The target, a putative Fis-like DNA-binding protein from Gammaproteobacteria: MNASFSTAQVATLHQERRKSPLRDNVKNSLRLYLNSLSGHEPEELYKMFTEEVERPLLESVMEYCNGNQTKAARCLGLNRGTLRKKLKLYGLN

The starting binder, a nanobody: QLQLVESGGGLVQAGGSMRLSCAASRNTFLYAVGWHRQAPGKQRELVAKILAYKTIYADSVKGRFTISRDNTKNTVYLQMNSLKVEDTAVYYCAAESPLFGVTYWGQGTQVTVSS

Structure prediction before any mutation:
């Protein structure tokens, strides 16, 4: 049963991950993924990885701004048109 | 945010086969996606997991179950052959993000193996 995880174990891992530096999590997850390719070439790696980071970033800022795209663009330092395109890409508009 | 929808469960006779599907609402290439099961009165246990092309199986299902991924459909499958009564459980799809320490769970699908 060494591959089994309880709900309590998952909650504990989440607490510890909140304390881990983001840069280490990025490196470790990428290494794990690349090591799991079994000789296959990675496909769309940049797009896949950046989307995993951008989605929660935009979600959080939009929530903070109560859905106000103009305010969110200002907070993010993005052009409003650029933000609108990204929100459409992630289905957050 | 990431939604997982299981399908394919039901009633099957011992020795039979069944295929479970786990459809994700978006791309899960970076996630370890797998199946867990929980029988009445027991703890939830890992059945099979796939990350990219690497797979892991519980000893109790090796040789009988096969996990696979169709990236064009954002779907992970569990092919279950030579089913036994002890395989009876609710099967849950889970997607584990090592980047954020978050696990997303489906609602589960019942698999019942009758003798």
């Amino acid at each position: 049963m060494n591959a089994s995880f309880s709900t309590a174990q998952v909650a504990t891992l989440h607490q510890e991950r909140r304390k881990s530096p983001l840069r280490d999590n990025v490196k470790n997850s990428l290494r794990l993924y690349l090591n799991s390719l079994s000789g296959h070439e990675p496909e769309e790696l940049y797009k896949m990885f950046t989307e995993e980071v951008e989605r929660p970033l935009l979600e959080s800022v939009m929530e903070y701004c109560n859905g106000n795209q103009t305010k969110a663009a200002r907070c993010l330092g993005l052009n409003r048109g650029t933000l609108r395109k990204k929100l459409k890409l992630y289905g957050l508009n | 945010q990431l939604q997982l929808v299981e399908s394919g469960g039901g009633l099957v006779q011992a020795g039979g086969s069944m295929r479970l599907s786990c459809a994700a609402s978006r791309n899960t290439f970076l996630y370890a996606v797998g199946w867990h099961r929980q029988a009445p009165g027991k703890q939830r246990e890992l059945v099979a997991k796939i990350l990219a092309y690497k797979t892991i199986y519980a000893d109790s299902v090796k040789g009988r179950f096969t996990i696979s991924r169709d990236n064009t459909k954002n779907t992970v499958y569990l092919q279950m052959n030579s089913l036994k009564v002890e395989d009876t459980a609710v099967y849950y799809c889970a997607a584990e993000s090592p980047l954020f320490g978050v696990t997303y769970w489906g609602q589960g699908t019942q698999v019942t193996v009758s003798s």

The site lay mainly on two helical stretches of the target, Leu22 to Ser36 and Met48 to Glu59, and on the loop between them. Numbering is sequential along each chain rather than by an antibody scheme. All structures were predicted, and the outcomes were computed from their interfaces, not measured. Each step altered the binder, starting from the best design so far, and only improvements were kept.

## Step 1: Tyr53 to Asn

Tyr53, in CDR2, lay against target Leu37 and His40 and shared a backbone hydrogen bond with target Ser36. The Asn variant underperformed in silico. It had no reliable pose, perhaps because a small amide could not cover the loop as the ring had.

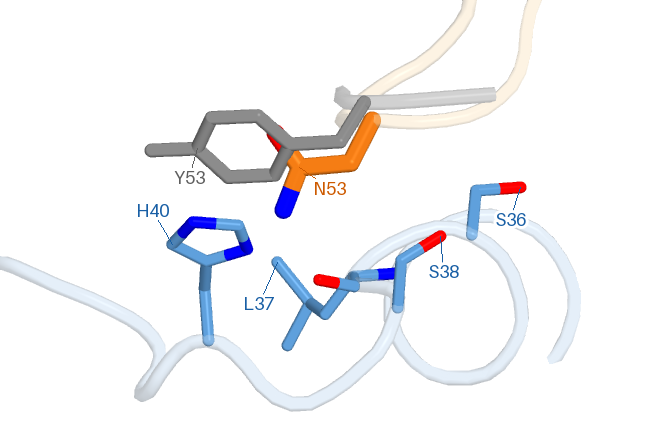
Tyr53 (gray) to Asn (orange), overlaid on the earlier pose, with target Ser36, Leu37 and His40 in blue. Here and below, any dashes link polar atoms that lie close in one sampled model; the text goes by what most predictions agree on, which may be fewer bonds.

## Step 2: Ala52 to Val

Neighboring Ala52 sat against target Tyr33, Ser36 and Leu37. With Val, the binder was predicted to bind more weakly and could not be placed confidently. A branched side chain may have been too bulky there.

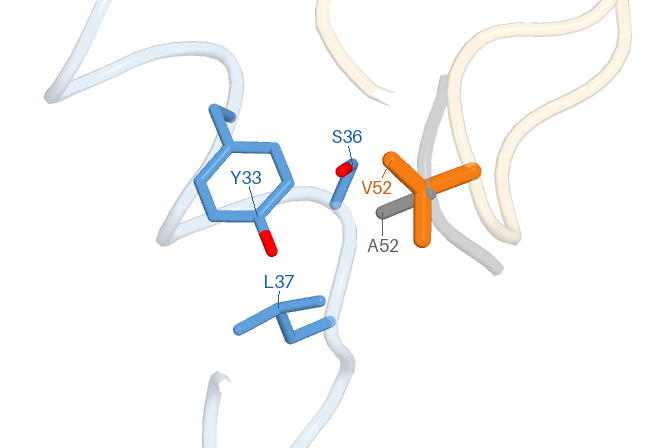
Ala52 to Val, with target Tyr33, Ser36 and Leu37.

## Step 3: Tyr31 to Phe

In CDR1, Tyr31 touched target Glu52 and hydrogen-bonded to it. Phe left predicted binding about the same. The ring kept its contact without the bond, suggesting that the hydroxyl was dispensable. The pose also shifted: binder Pro98 reached target Leu32, and binder Leu99 lost a backbone hydrogen bond to target Asn25.

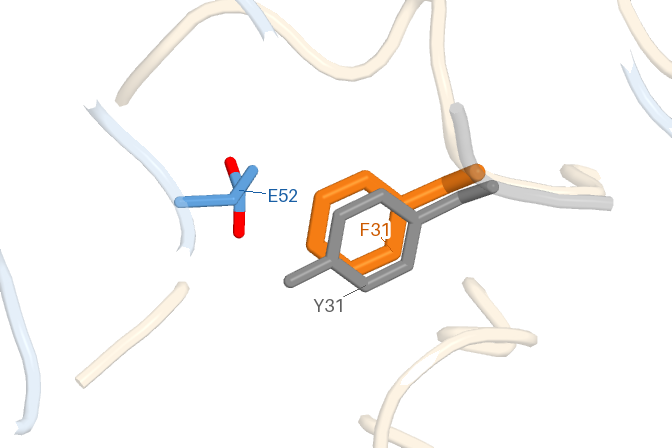
Tyr31 to Phe, beside target Glu52.

## Step 4: Phe100 to Trp

Phe100, in CDR3, rested on target Glu52 and Pro56. Trp outperformed it in silico and was carried forward. In a shifted pose, Trp added a hydrogen bond to target Glu52 and contact with Val53, while binder Pro98 met target Leu32. The indole probably helped by offering both a broader surface and an NH donor.

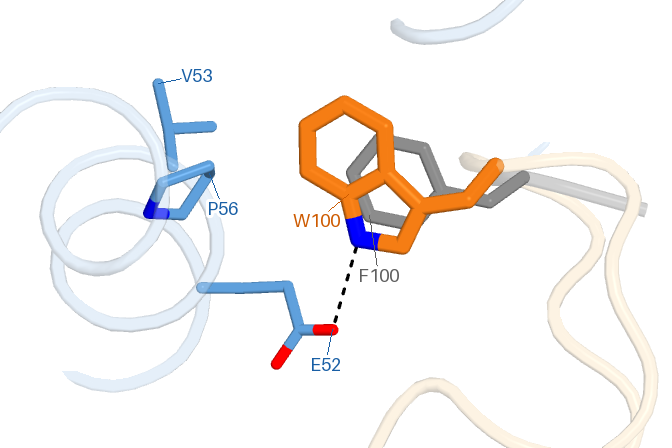
Phe100 to Trp, with target Glu52, Val53 and Pro56.

## Step 5: Phe29 to Tyr

Phe29, in CDR1, leaned on target Met48. The Tyr variant performed comparably in silico. Its ring met the same methionine, and the hydroxyl apparently added little.

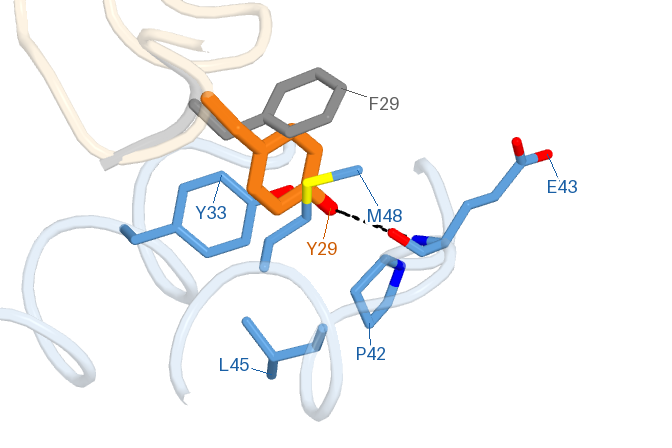
Phe29 to Tyr, with target Tyr33, Leu45 and Met48.

## Step 6: Ile56 to Glu and Pro98 to His

Ile56, in CDR2, had no lasting target contact, while Pro98, in CDR3, touched target Ser29 and Leu32. Together the substitutions left predicted binding essentially unchanged. Glu56 found no partner, His98 additionally reached target Asn28, and binder Leu30 lost contact with target Met48. Gain and loss may have cancelled.

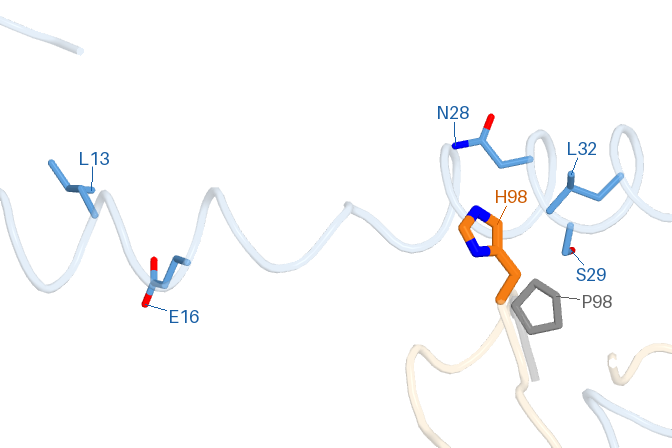
Pro98 to His, with target Asn28, Ser29 and Leu32.

## Step 7: Leu99 to Tyr

Leu99, in CDR3, nestled among target Asn25, Val26 and Phe49. The Tyr variant was predicted to bind far more weakly. No dependable pose emerged, and the long, polar-tipped ring probably fitted poorly into this largely hydrophobic spot.

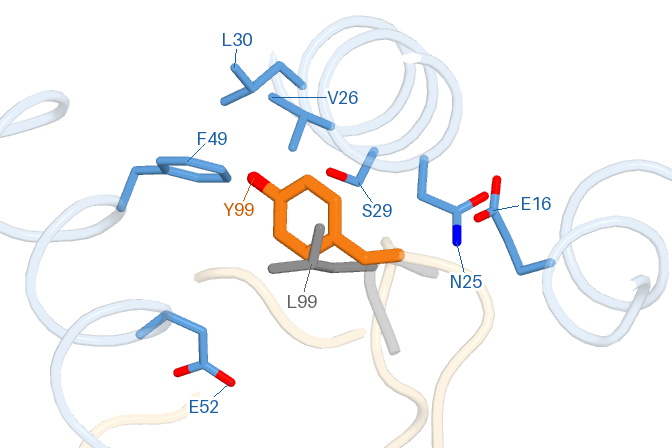
Leu99 to Tyr, overlaid on the earlier pose, with target Asn25, Val26 and Phe49.

## Step 8: Arg26 to Glu and Asn27 to Tyr

Arg26, in CDR1, formed a salt bridge with target Glu52 and lay against target Arg55 despite their like charges. Binder Asn27 only grazed target Met48. The pair underperformed badly in silico. Glu26 lost the bridge and scarcely reached Arg55, Tyr27 held no steady contact, and binder Leu51 came off target Tyr33. Charge reversal near Glu52 was a likely cause, though this step did not isolate it.

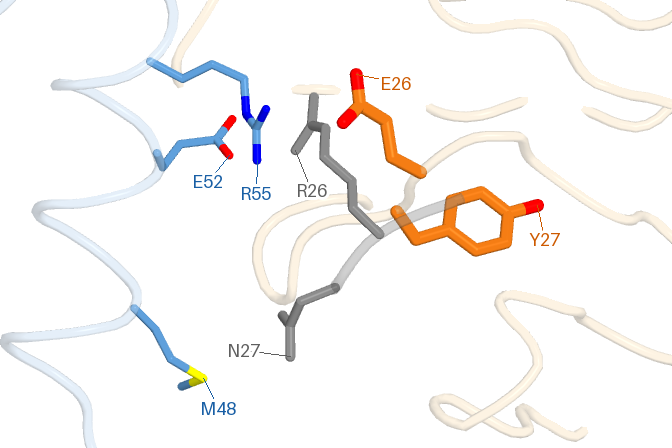
Arg26 to Glu and Asn27 to Tyr, with target Met48, Glu52 and Arg55.

## Step 9: Phe29 to Gly and Pro98 to Thr

Phe29 contacted target Met48, and Pro98 target Ser29 and Leu32. This variant was predicted to bind more tightly, and both substitutions were kept. Gly29 only brushed target Tyr33 and Met48, while Thr98 retained proline's contacts and added a hydrogen bond to Ser29. That bond or a more flexible CDR1 could have helped, but neither substitution was tested alone.

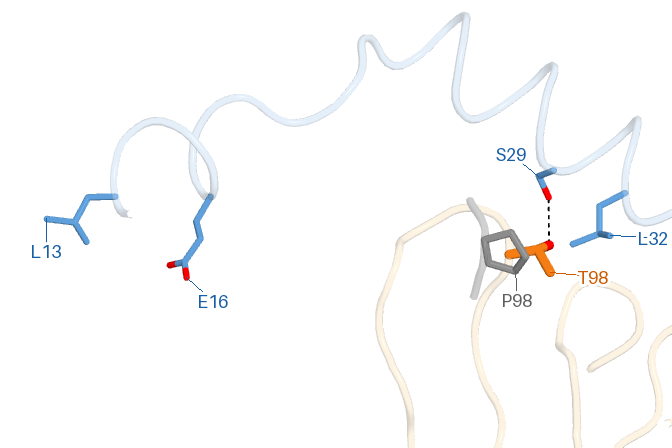
Pro98 to Thr, with target Ser29 and Leu32.

## Step 10: Lys54 to Gln

Lys54, in CDR2, lay against target Ser36, their backbones joined by a hydrogen bond. Gln weakened predicted binding sharply and left the pose uncertain. The contacts did not explain this, since Gln could in principle make the same backbone bond.

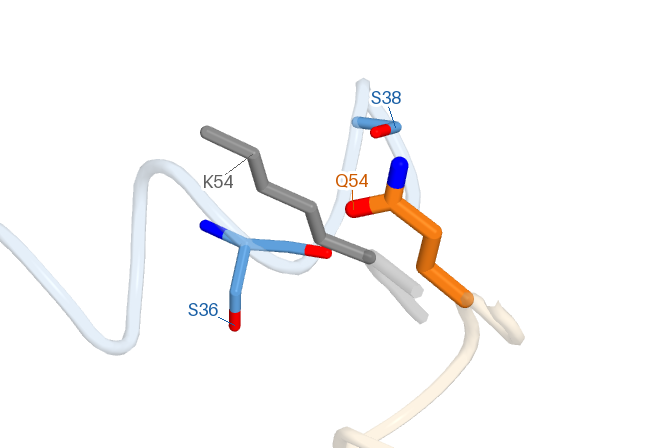
Lys54 to Gln, with target Ser36 and Ser38.

## Step 11: Arg26 to Asp

Arg26 still paired with target Glu52 beside target Arg55. With Asp, the design was predicted to bind much more weakly, and it had no convincing pose. A short acidic side chain would be expected to forfeit the salt bridge and repel Glu52.

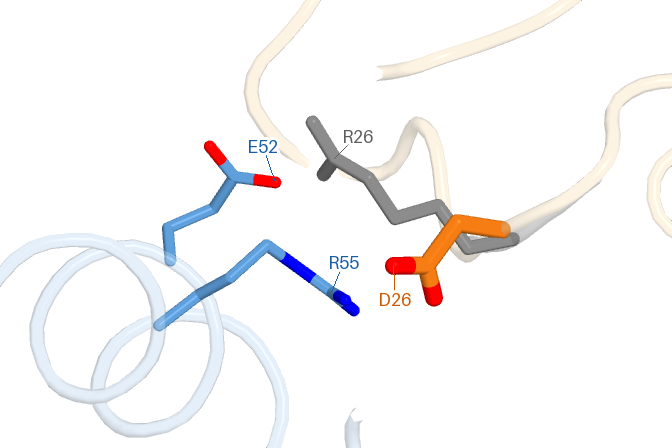
Arg26 to Asp, overlaid on the earlier pose, with target Glu52 and Arg55.

## Step 12: Leu30 to Val and Leu99 to Tyr

The binder's Leu30, in CDR1, touched target Tyr33, Met48, Phe49 and Glu52, and its Leu99 touched target Asn25, Val26, Ser29 and Phe49. The variant greatly underperformed in silico and could not be placed reliably. Tyr99 had already been costly alone, so the effect of the shorter Val30 remained unknown.

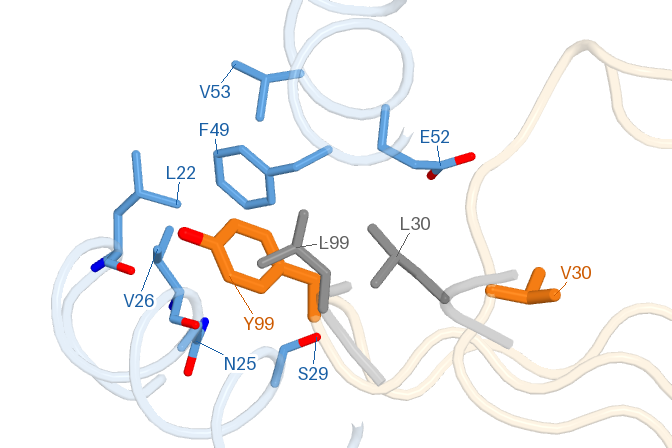
Leu30 to Val and Leu99 to Tyr, overlaid on the earlier pose, with target Val26, Ser29 and Phe49.

## Step 13: Arg26 to Tyr and Leu99 to His

Arg26 supplied the salt bridge to target Glu52, and Leu99 sat by target Val26 and Phe49. Replacing both gave weaker predicted binding. Tyr26 lay on target Arg55 without the bridge. His99 hydrogen-bonded to Glu52 but left target Asn25 and Phe49. The new bond apparently did not repay the combined losses.

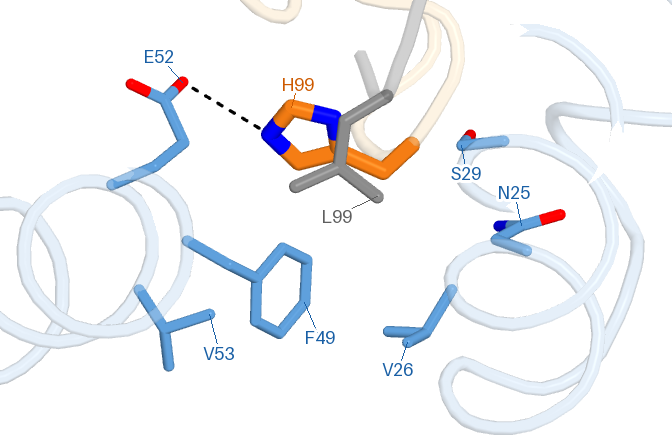
Leu99 to His, with target Val26, Phe49 and Glu52.

## Step 14: Arg26 to Glu

Arg26, the partner of target Glu52, was now changed to Glu on its own. The variant underperformed in silico by a wide margin, with no trustworthy pose. As with Asp, this suggested that pairing with Glu52 mattered more than any attraction an acid might have for target Arg55.

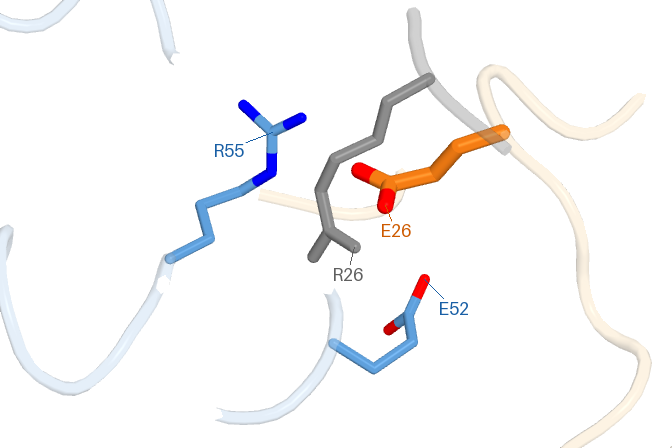
Arg26 to Glu, with target Glu52 and Arg55.

## Step 15: Leu30 to Tyr and Tyr31 to Ser

Binder Leu30 covered target Tyr33, Met48, Phe49 and Glu52, and binder Tyr31 hydrogen-bonded to that glutamate. The double variant was predicted to bind far more weakly. Tyr30 reached the target's own Leu30 and Leu45 but left Glu52, Ser31 made no stable contact, and binder Leu99 lost target Phe49. Crowding at position 30, loss of the ring at 31, or both may have been responsible.

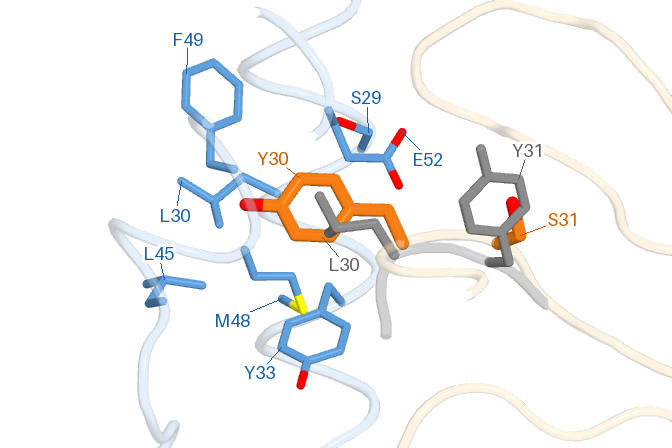
Leu30 to Tyr and Tyr31 to Ser, with target Tyr33, Met48, Phe49 and Glu52.

## Step 16: Leu99 to Trp

Leu99 lay between the helices, against target Asn25, Val26, Ser29 and Phe49. Trp heavily underperformed in silico and yielded no credible pose. Together with the Tyr result, this pointed to a space too tight for large rings.

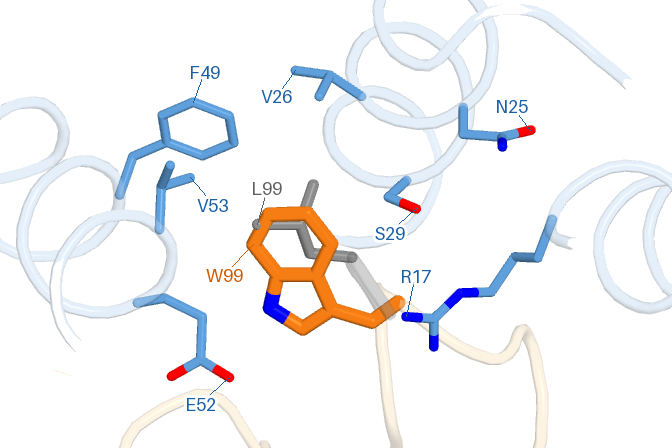
Leu99 to Trp, overlaid on the earlier pose, with target Asn25, Val26, Ser29 and Phe49.

## Step 17: Tyr53 to Gly

Tyr53 still held target Ser36 through its backbone and rested on target Leu37 and His40. Predicted binding was much weaker with Gly, which only skimmed Ser36. Binder Leu51 and Ala52 lost target Ser36 and Leu37, respectively, and binder Trp100 lost its hydrogen bond to target Glu52. The ring, also missing in the Asn variant, probably steadied CDR2 and the wider interface.

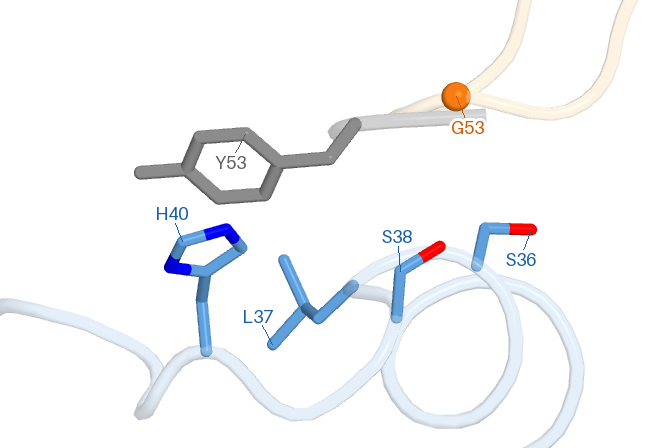
Tyr53 to Gly, with target Ser36, Leu37 and His40.

## Step 18: Ala32 to Ile

Ala32, in CDR1, made no consistent contact with the target. The Ile variant outperformed the best design so far in silico and was kept. Ile32 made only glancing contact with target Leu32, too little to explain the gain, though its bulk may have supported the neighboring binder loops.

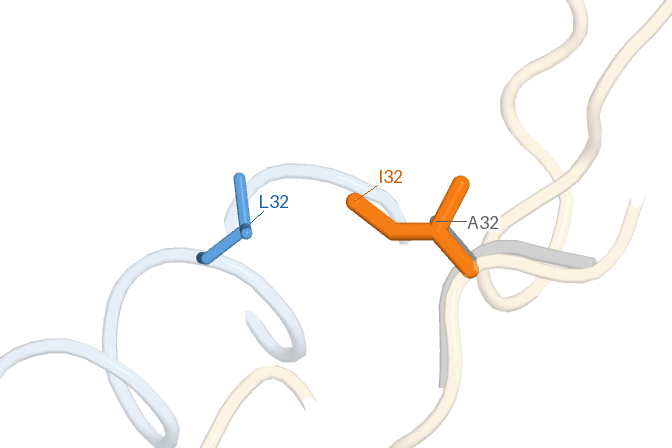
Ala32 to Ile, beside target Leu32.

## The resulting design

The best design overall combined Phe29 to Gly, Ala32 to Ile, Pro98 to Thr and Phe100 to Trp. It was predicted to bind far more tightly than the start, with moderate confidence in the modelled interface.

Its sequence: QLQLVESGGGLVQAGGSMRLSCAASRNTGLYIVGWHRQAPGKQRELVAKILAYKTIYADSVKGRFTISRDNTKNTVYLQMNSLKVEDTAVYYCAAESTLWGVTYWGQGTQVTVSS

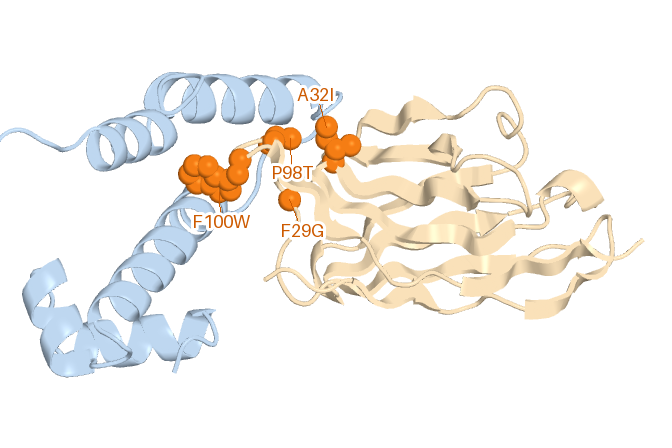
The final complex, with the target pale blue, the binder pale orange and side chains that differ from the start as orange spheres.

Around target Glu52, the predictions favored a binder with Arg26 for the salt bridge, an aromatic ring at 31, and Trp100, which in the final model bonded to the Glu52 backbone and covered target Leu22, Val53 and Pro56. They favored leucine at binder position 30, against target Tyr33, Met48 and Phe49, and at 99, against target Asn25, Val26 and Ser29. Near target Ser36, the preferred CDR2 kept Leu51, a small Ala52, an aromatic Tyr53 and Lys54. Binder Gly29 and Thr98 were favored as a pair, and Ile over Ala at 32.

In the binder, the predictions argued against an acid at 26, large rings at 99, branching at 52, small side chains at 53, Gln at 54, and Tyr30 combined with Ser31.